The starting design is an 89-residue helical minibinder against a bacterial nucleotidyltransferase family protein. Its first two helices, and the loop between them, lie across a patch of the target's strands and loops.

Target sequence: MTDPDLISLFVQPLNRLRIPYLVTGGVAAVIYGEPRLTRDIDLVLDLRAGDVPRLAGAWSTGDFYVPPVEVMAEEAARPAHGHFNIMHQDTAFRADVYCLGSEDELGAWALRHARQIRIGDDEVAVAPVEYVIVKKMQYFMTGGSDRHLRDIRAMLRLCGDQVDQAELERWLDQLNLRRVWNDVIQRQAES

Starting binder: MSEEQEAAYQLFLDVVEFAIEQIEVYDLETEKGYMLRFIRKQLKRVDDEELRAMYKELEEKIEEVEDKEELRELLEEYADRARAKLEGR

The two are predicted to dock like this:
Amino acid sequence: MTDPDLISLFVQPLNRLRIPYLVTGGVAAVIYGEPRLTRDIDLVLDLRAGDVPRLAGAWSTGDFYVPPVEVMAEEAARPAHGHFNIMHQDTAFRADVYCLGSEDELGAWALRHARQIRIGDDEVAVAPVEYVIVKKMQYFMTGGSDRHLRDIRAMLRLCGDQVDQAELERWLDQLNLRRVWNDVIQRQAES
Amino acid sequence: MSEEQEAAYQLFLDVVEFAIEQIEVYDLETEKGYMLRFIRKQLKRVDDEELRAMYKELEEKIEEVEDKEELRELLEEYADRARAKLEGR
Repeated sequence: MTDPDLISLFVQPLNRLRIPYLVTGGVAAVIYGEPRLTRDIDLVLDLRAGDVPRLAGAWSTGDFYVPPVEVMAEEAARPAHGHFNIMHQDTAFRADVYCLGSEDELGAWALRHARQIRIGDDEVAVAPVEYVIVKKMQYFMTGGSDRHLRDIRAMLRLCGDQVDQAELERWLDQLNLRRVWNDVIQRQAES
Repeated sequence: MSEEQEAAYQLFLDVVEFAIEQIEVYDLETEKGYMLRFIRKQLKRVDDEELRAMYKELEEKIEEVEDKEELRELLEEYADRARAKLEGR
């Protein structure tokens, strides 16, 4: 009897279906060295209309809350901000699934630059650290949570030598995040 | 409250809160179906008499719910009760 975990519940089915995805958010922050417990996995999927029925059938409705196939299709068809949730009933572990939008240049870049990381017996596609940092800046801008800044500082401390600074700065500029980044990350990092 | 009892109440709360969050995603009968399946599974597993009574009460009331607003109010009531128990009220 093995306790289920976020990878076995939510990533293994994506690997079997060969639907392109990225792990991001809190689980990605843990992978890059930001330790904390999490009950959620954040996933970005390149979910095409033809993939929706296969994905909707990947989880038993006896063991999971799974959106109706029509809801998944509607969310996948949105040009931006499509999302849905899946929950394992026996643990309340959940996946927050974000659909790659047609105009999401950052997400498309992240999919092309995904890191394949082995976790146990599973190969897991993980968002590049630059993507995770930029997304946390975006979340900070909309919600203001200091947790996002703490995550960024931890990733820079633990992985900073391996961050492609030019690429990070390019995305910060393109997404209009550079001024706030300078104020809250770079100036405070000086001491 | 023991760790096992606390975990059982936490699961109840987490699933009920998720169901509330998803109430606009699912049609009424689908949402009721998910909740009833969950409840019936838990009634085979939970030993705590108070929590078992909460599950049985919720099962009976869910079957009589006729619209989503009634379901939301019902689920919110039980989430509040579970939350209070976890907080020691």

At the centre, binder Phe18 rests against target Tyr65, Asn85, Met87 and Arg94. Charges pair up around it: binder Asp14 with target Arg39, binder Glu21 with target Arg94, and binder Lys41 and Arg45 with an acidic patch formed by target Asp63 and Asp90. All structures here are predicted, and every binding outcome is computed from them, not measured. Each trial makes swaps in the template, meaning the best binder so far.

Are L11K, Y34F and K41S tolerated without loss of affinity? No, much of the predicted affinity is lost. Binder Ser41 hydrogen-bonds to target Asp90 but cannot replace lysine's salt bridges to the acidic patch. Binder Phe34 lacks the hydroxyl that bonded to the target's Val66 backbone, while binder Lys11 gains a bond to the backbone of target Asp90 and loses touch with target Ala92. The lost charge pairing is a plausible cause, though no swap is tested alone.

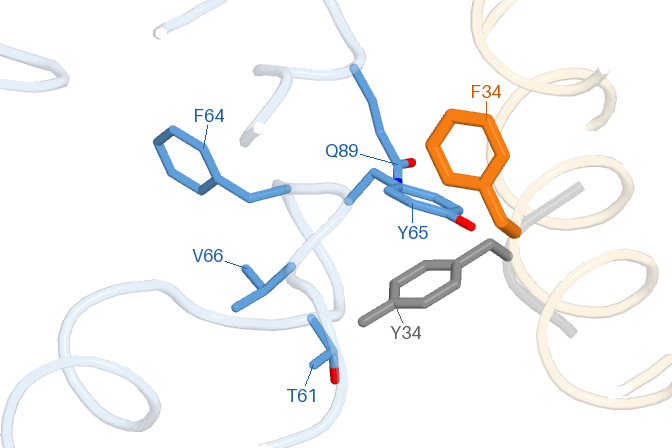
Y34F near target Tyr65, Val66 and Gln89, with the old side chain gray, the new one orange and target residues blue. In every panel, a dashed line is a polar contact in that particular model; the text goes by what most predictions agree on, which may be fewer bonds.

Is binding worse or better with F18Y and Y26F? It is predicted to be far worse. Both rings keep their neighbours, but binder Phe26 cannot make tyrosine's hydrogen bond to the target's Val66 backbone. Binder Tyr18 brings a hydroxyl into the centre without gaining a bond to the target, which may be costly. These small contact changes do not clearly explain so large a drop.

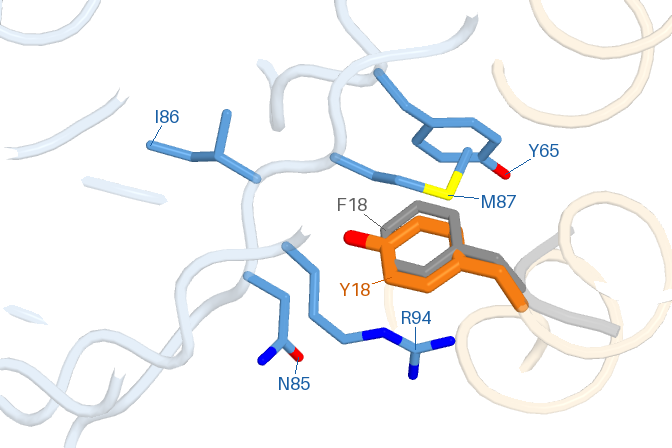
F18Y among target Tyr65, Asn85, Met87 and Arg94.

Does the variant with E21Q, Q22K and R37Y bind more tightly than the template? No, modelled binding is much weaker. In the template, binder Glu21 pairs with target Arg94, binder Gln22 hydrogen-bonds to target Asn85, and binder Arg37 bonds to the backbone of target Thr61. The variant cannot be placed reliably, so its contacts are unknown. These polar links may together help align the helices.

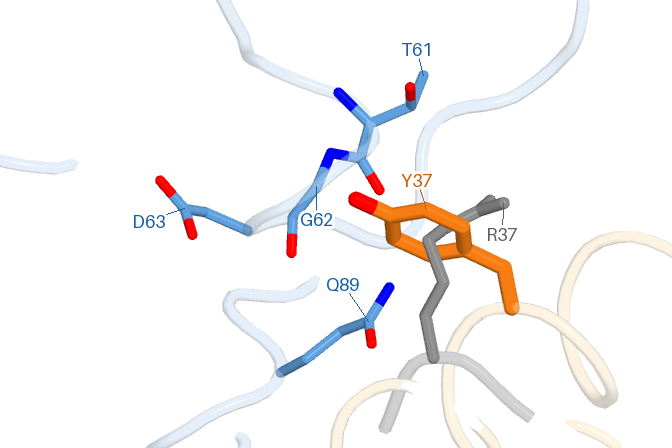
R37Y with target Thr61, Gly62 and Asp63.

Which way does affinity move with Q22S and R37I? Sharply downward, in the prediction. Serine is shorter than the glutamine that reached target Asn85, and isoleucine's side chain cannot donate a hydrogen bond to target Thr61. Either could matter, but the binder's position is again too uncertain to show what the new residues do.

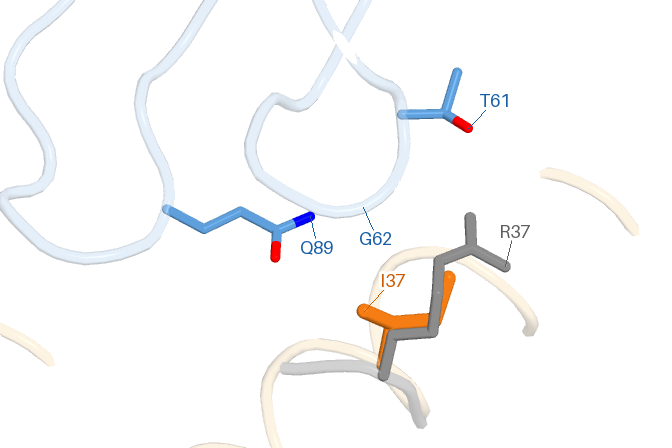
R37I with target Thr61, Gly62 and Gln89.

Is the variant with A19Y, Q22H and K41D a stronger binder than the template? No, it is computed to be far weaker. Binder Tyr19 still touches target Tyr65 and adds a hydrogen bond to target Gln89, and binder His22 preserves the bond to target Asn85. Binder Asp41, however, loses the salt bridges to target Asp63 and Asp90. Putting a negative charge near those carboxylates is the likeliest problem.

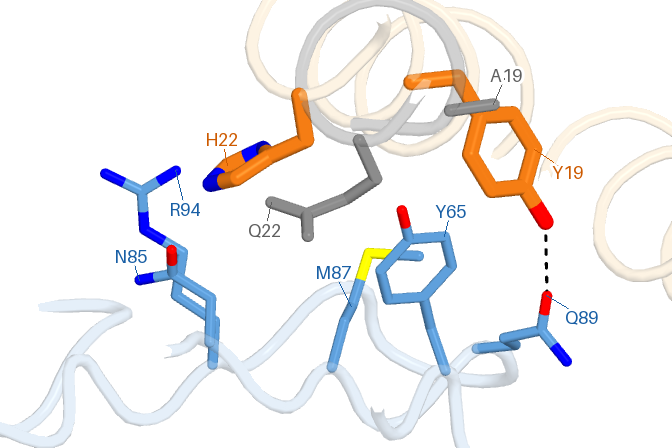
Q22H and A19Y near target Tyr65, Asn85 and Gln89.

Can the binder take V25R and D27P without losing affinity? Yes, and predicted affinity even improves. Where binder Val25 simply touched target Val71, arginine reaches out to form a salt bridge with target Glu75 and lies against target His83, hydrogen-bonding to its side chain and backbone. Binder position 27 has no lasting contact before or after, though proline may stiffen the loop. Binder Thr30 now meets target Pro68, while binder Gln22 lets go of target Asn85. The arginine offers the more visible explanation, but the swaps come as a pair, and both enter the template.

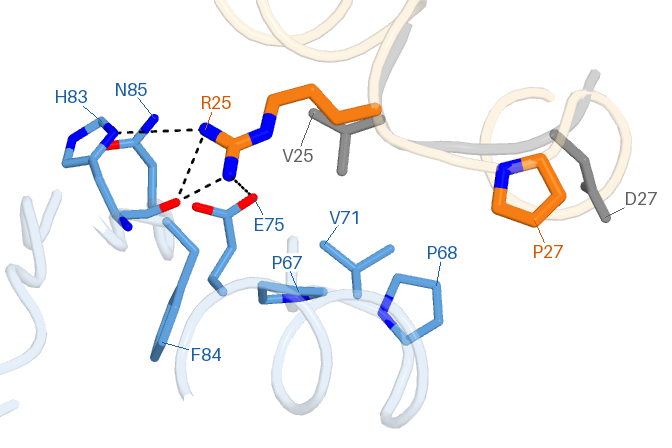
V25R and D27P near target Pro68, Val71, Glu75 and His83.

Do Y26I, Y34L and K41E make binding worse or better? Far worse than the new template, by prediction. Binder Tyr26 covered target Tyr65, Pro67, Pro68 and Val71, of which isoleucine reaches only Pro67. Binder Leu34 gives up packing and hydrogen bonding with target Val66, and binder Arg25 loses its salt bridge. Binder Glu41 disengages from the acidic patch, so charge repulsion may compound the thinner packing.

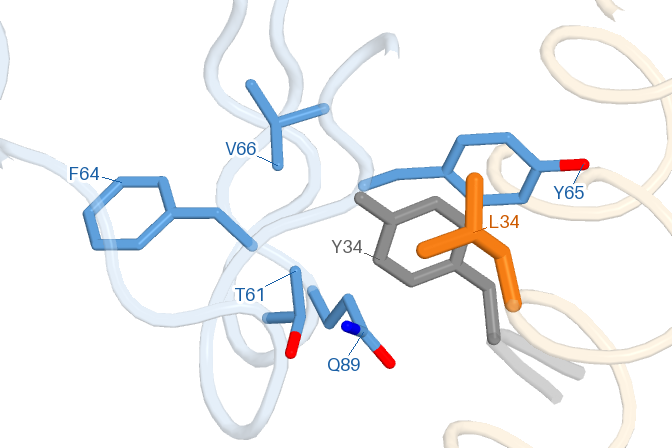
Y34L beside target Thr61, Tyr65 and Val66.

With L11H and E64A, does the binder hold the target more tightly? No, computed binding is essentially unchanged, and neither swap is kept. Binder His11 trades leucine's contact with target Thr91 for hydrogen bonds to the backbone of target Gln89 and Asp90, apparently an even exchange. Binder position 64, on the third helix, makes no stable contact as either residue.

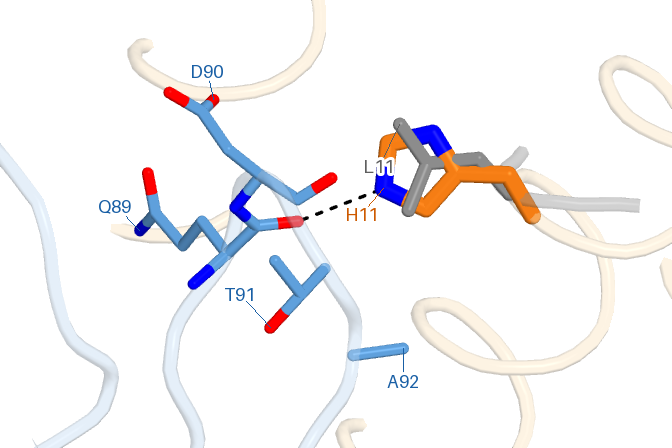
L11H beside target Gln89, Asp90 and Thr91.

In which direction do A19I and Y26N move affinity? Nowhere; predicted affinity stays about level, and the template stands. Binder Ile19 leans on target Tyr65 as alanine did, and binder Asn26 replaces a ring's broad packing with a hydrogen bond to that same tyrosine. Binder Gln22 regains its bond to target Asn85, and binder Tyr34 shifts from target Thr61 and Val66 toward target Met87 and Gln89, losing its backbone hydrogen bond. Gains and losses seem to cancel.

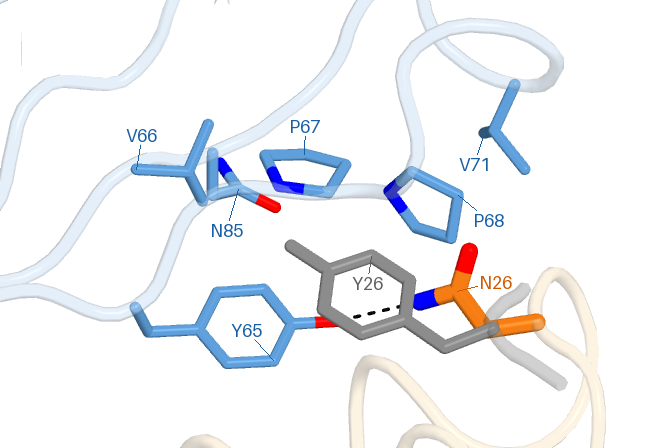
Y26N near target Tyr65, Pro67 and Pro68.

Do V15Q and R37M give a stronger binder? No, one predicted to be much weaker. Binder Gln15 keeps valine's contact with target Met87 and adds a bond to the target's Gln89 backbone. Binder Met37 only grazes target Thr61 and Gly62, without arginine's backbone hydrogen bond. The cost could lie in that lost bond, in burying a polar amide beside methionine, or in both.

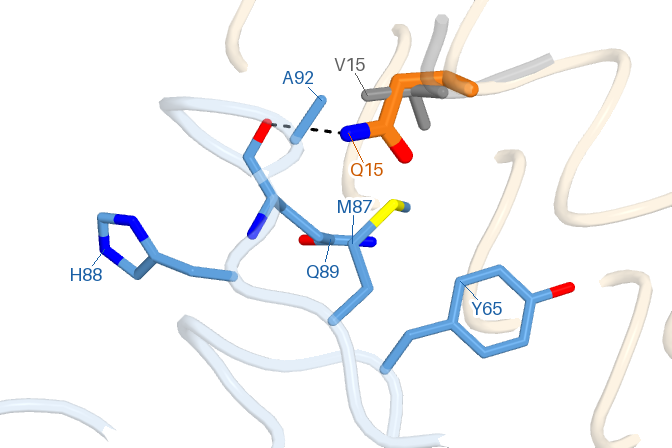
V15Q beside target Met87 and Gln89.

Are E31N and Y34F tolerated without loss of affinity? Yes, with modelled affinity about the same, though they are not adopted. The shorter binder Asn31 loses glutamate's hydrogen bond to target Tyr65. Binder Phe34 loses the bond to the target's Val66 backbone but retains its packing and adds target Phe64. This suggests that the ring matters more here than its hydroxyl.

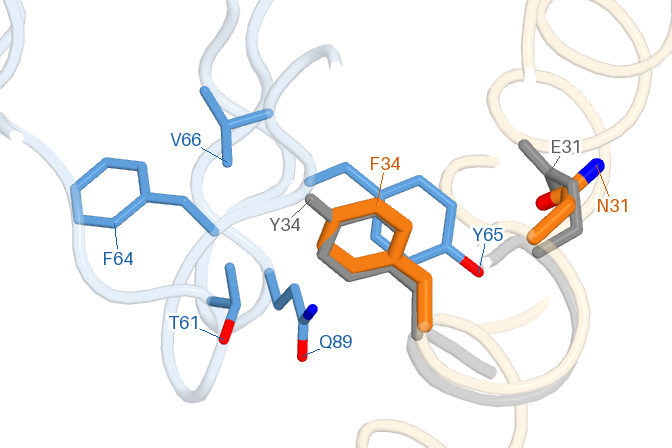
Y34F and E31N near target Phe64, Tyr65 and Val66.

Is binding better or worse with F18W and F38N? Much worse, as modelled. The larger binder Trp18 no longer touches target Asn85, and binder Ala19, Tyr26 and Glu31 all lose contacts with target Tyr65, as though the indole unsettles the centre. Binder Asn38 also exchanges aromatic packing against target Gln89 for a hydrogen bond, so the blame may be shared.

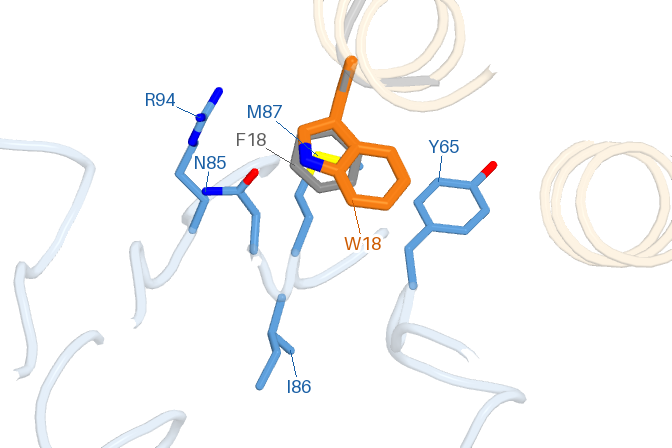
F18W among target Tyr65, Asn85, Met87 and Arg94.

Does the variant with F18A, P27G and M35Q bind more tightly than the template? No, predicted binding is far weaker, and no dependable arrangement of the complex emerges. Alanine removes the binder's central ring, glycine makes its loop more flexible, and glutamine replaces a methionine that lay against target Tyr65. Losing the ring is an obvious suspect, but its effect cannot be separated from the others.

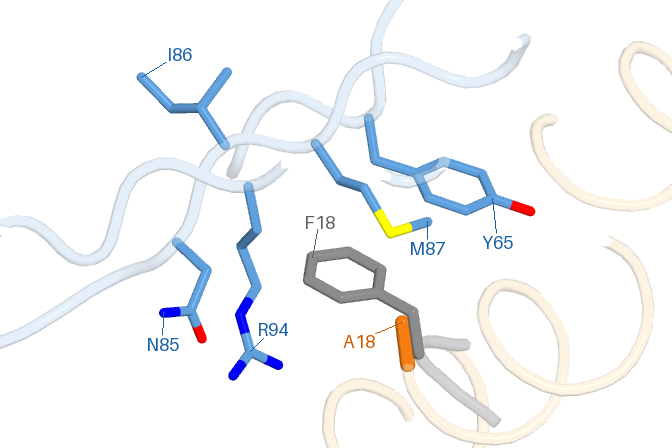
F18A with target Tyr65, Asn85, Met87 and Arg94.

Where does affinity go with L11H and D14L? It is expected to stay put, and the template is unchanged. Binder His11 again bonds to the backbone of target Gln89 and Asp90. Binder Leu14 gives up the salt bridge to target Arg39 but packs against that residue and still touches target Ala92. Arginine has a long nonpolar stem, so packing may compensate for the charge pair.

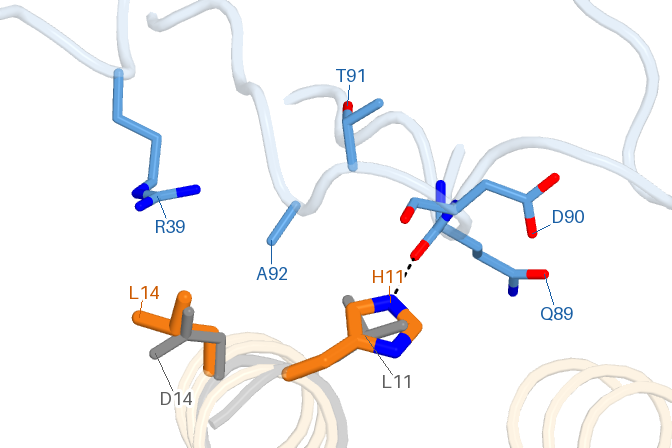
L11H and D14L near target Arg39, Gln89, Asp90 and Ala92.

Is the variant with Y26W and R45Y a stronger binder? No, it is computed to be roughly equivalent and is set aside. Binder Trp26 covers the same surface as tyrosine plus target Val66, while binder Tyr45 loses arginine's salt bridge to target Asp90 and finds no replacement. Extra packing may offset that loss, or neither change may matter much.

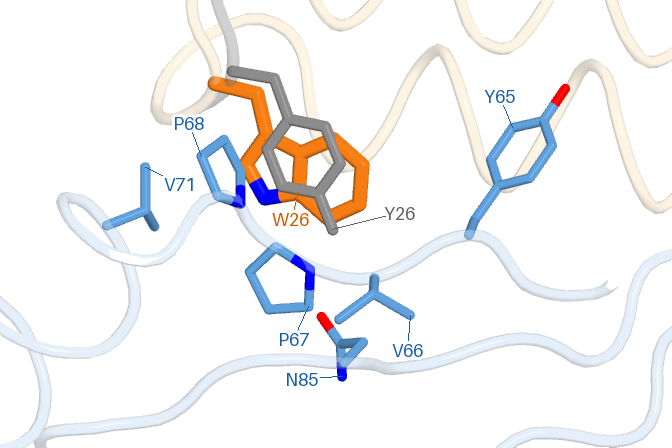
Y26W beside target Tyr65, Val66, Pro67, Pro68 and Val71.

Can D14V, E21S and E31Q be made without losing affinity? No, predicted affinity falls steeply. Binder Gln31 preserves the hydrogen bond to target Tyr65, but binder Val14 touches only target Ala92, and binder Ser21 has no stable partner. The salt bridges to target Arg39 and Arg94 thus vanish together, probably explaining much of the fall. Unlike leucine, valine offers target Arg39 no packing in return.

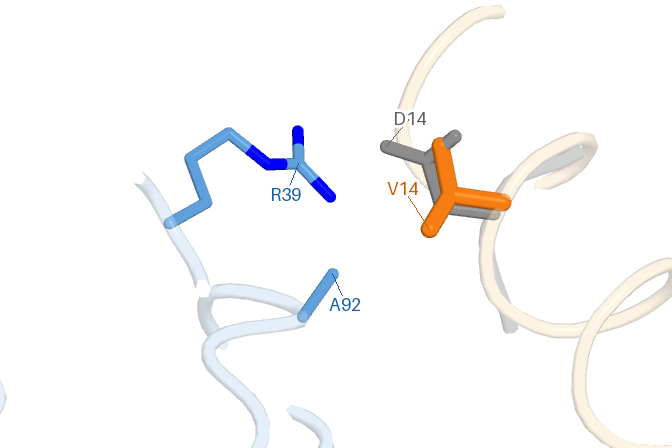
D14V beside target Arg39 and Ala92.

Is binding worse or better with A19I, Y26N and Y34F? It is predicted to be better, and all three swaps join the template. Binder Ile19 packs against target Tyr65, and binder Asn26 again trades broad packing for a hydrogen bond to it. Binder Phe34 stays on that tyrosine while leaving target Thr61 and Val66 for target Met87 and Gln89. Since A19I with Y26N changed little, Y34F makes the difference in this setting, although it brought no gain alongside E31N. A reasonable inference is that once the ring shifts toward the methionine, its hydroxyl has no backbone partner and is better removed.

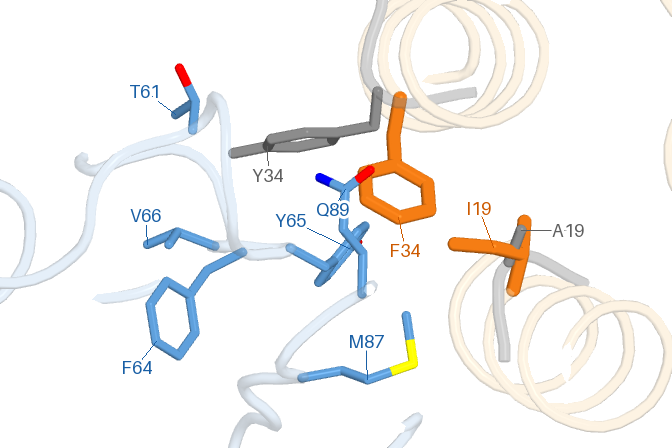
Y34F and A19I near target Tyr65, Met87 and Gln89.

Does the variant with D14L, I39A and R45K bind more tightly than this template? No, modelled binding is essentially unchanged, so the swaps are left out. Binder Leu14 again substitutes packing for the salt bridge to target Arg39, and binder Lys45 conserves the charge pair with target Asp90. The binder's own position 39 makes no lasting target contact before or after.

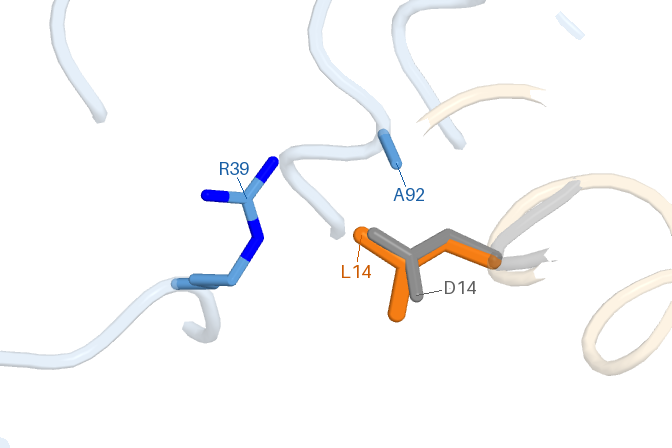
D14L beside target Arg39 and Ala92.

The best design carries A19I, V25R, Y26N, D27P and Y34F, and is predicted to bind far better than the start.

Final binder: MSEEQEAAYQLFLDVVEFIIEQIERNPLETEKGFMLRFIRKQLKRVDDEELRAMYKELEEKIEEVEDKEELRELLEEYADRARAKLEGR

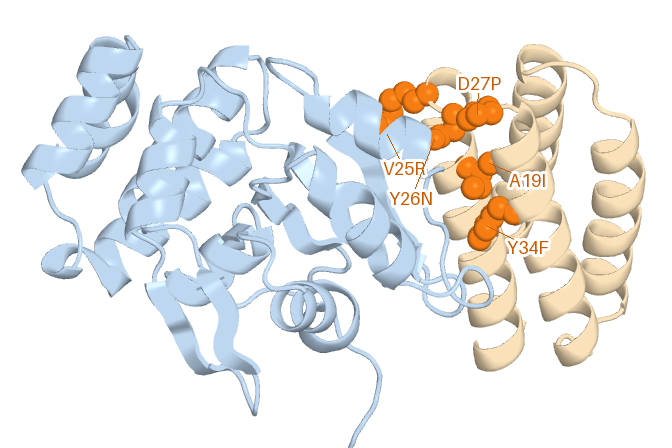
The final complex, with the target pale blue, the binder pale orange and side chains that differ from the start as orange spheres.

For this target, the predictions favor a nonpolar centre over its Tyr65 and Met87, built from binder Val15, Phe18, Ile19 and Phe34. Every variant that replaces binder Phe18 fares much worse, though always alongside other swaps. Binder position 34 suits an aromatic ring, preferably phenylalanine when binder Ile19 and Asn26 are present. At the end of the first helix, they favor binder Arg25 reaching target His83, accompanied by binder Pro27 in the loop.

Around that centre, the predictions favor binder Lys41 facing target Asp63 and Asp90, binder Glu21 facing target Arg94, and binder Gln22 within reach of target Asn85. Binder Arg37 is also safest kept: every variant lacking it fares poorly, although it has no steady contact in the final complex. Binder positions 11, 14, 26, 31 and 45 allow some variety. The changes to avoid are an acid at binder position 41, a resized or more polar central ring, and the removal of several polar links at once.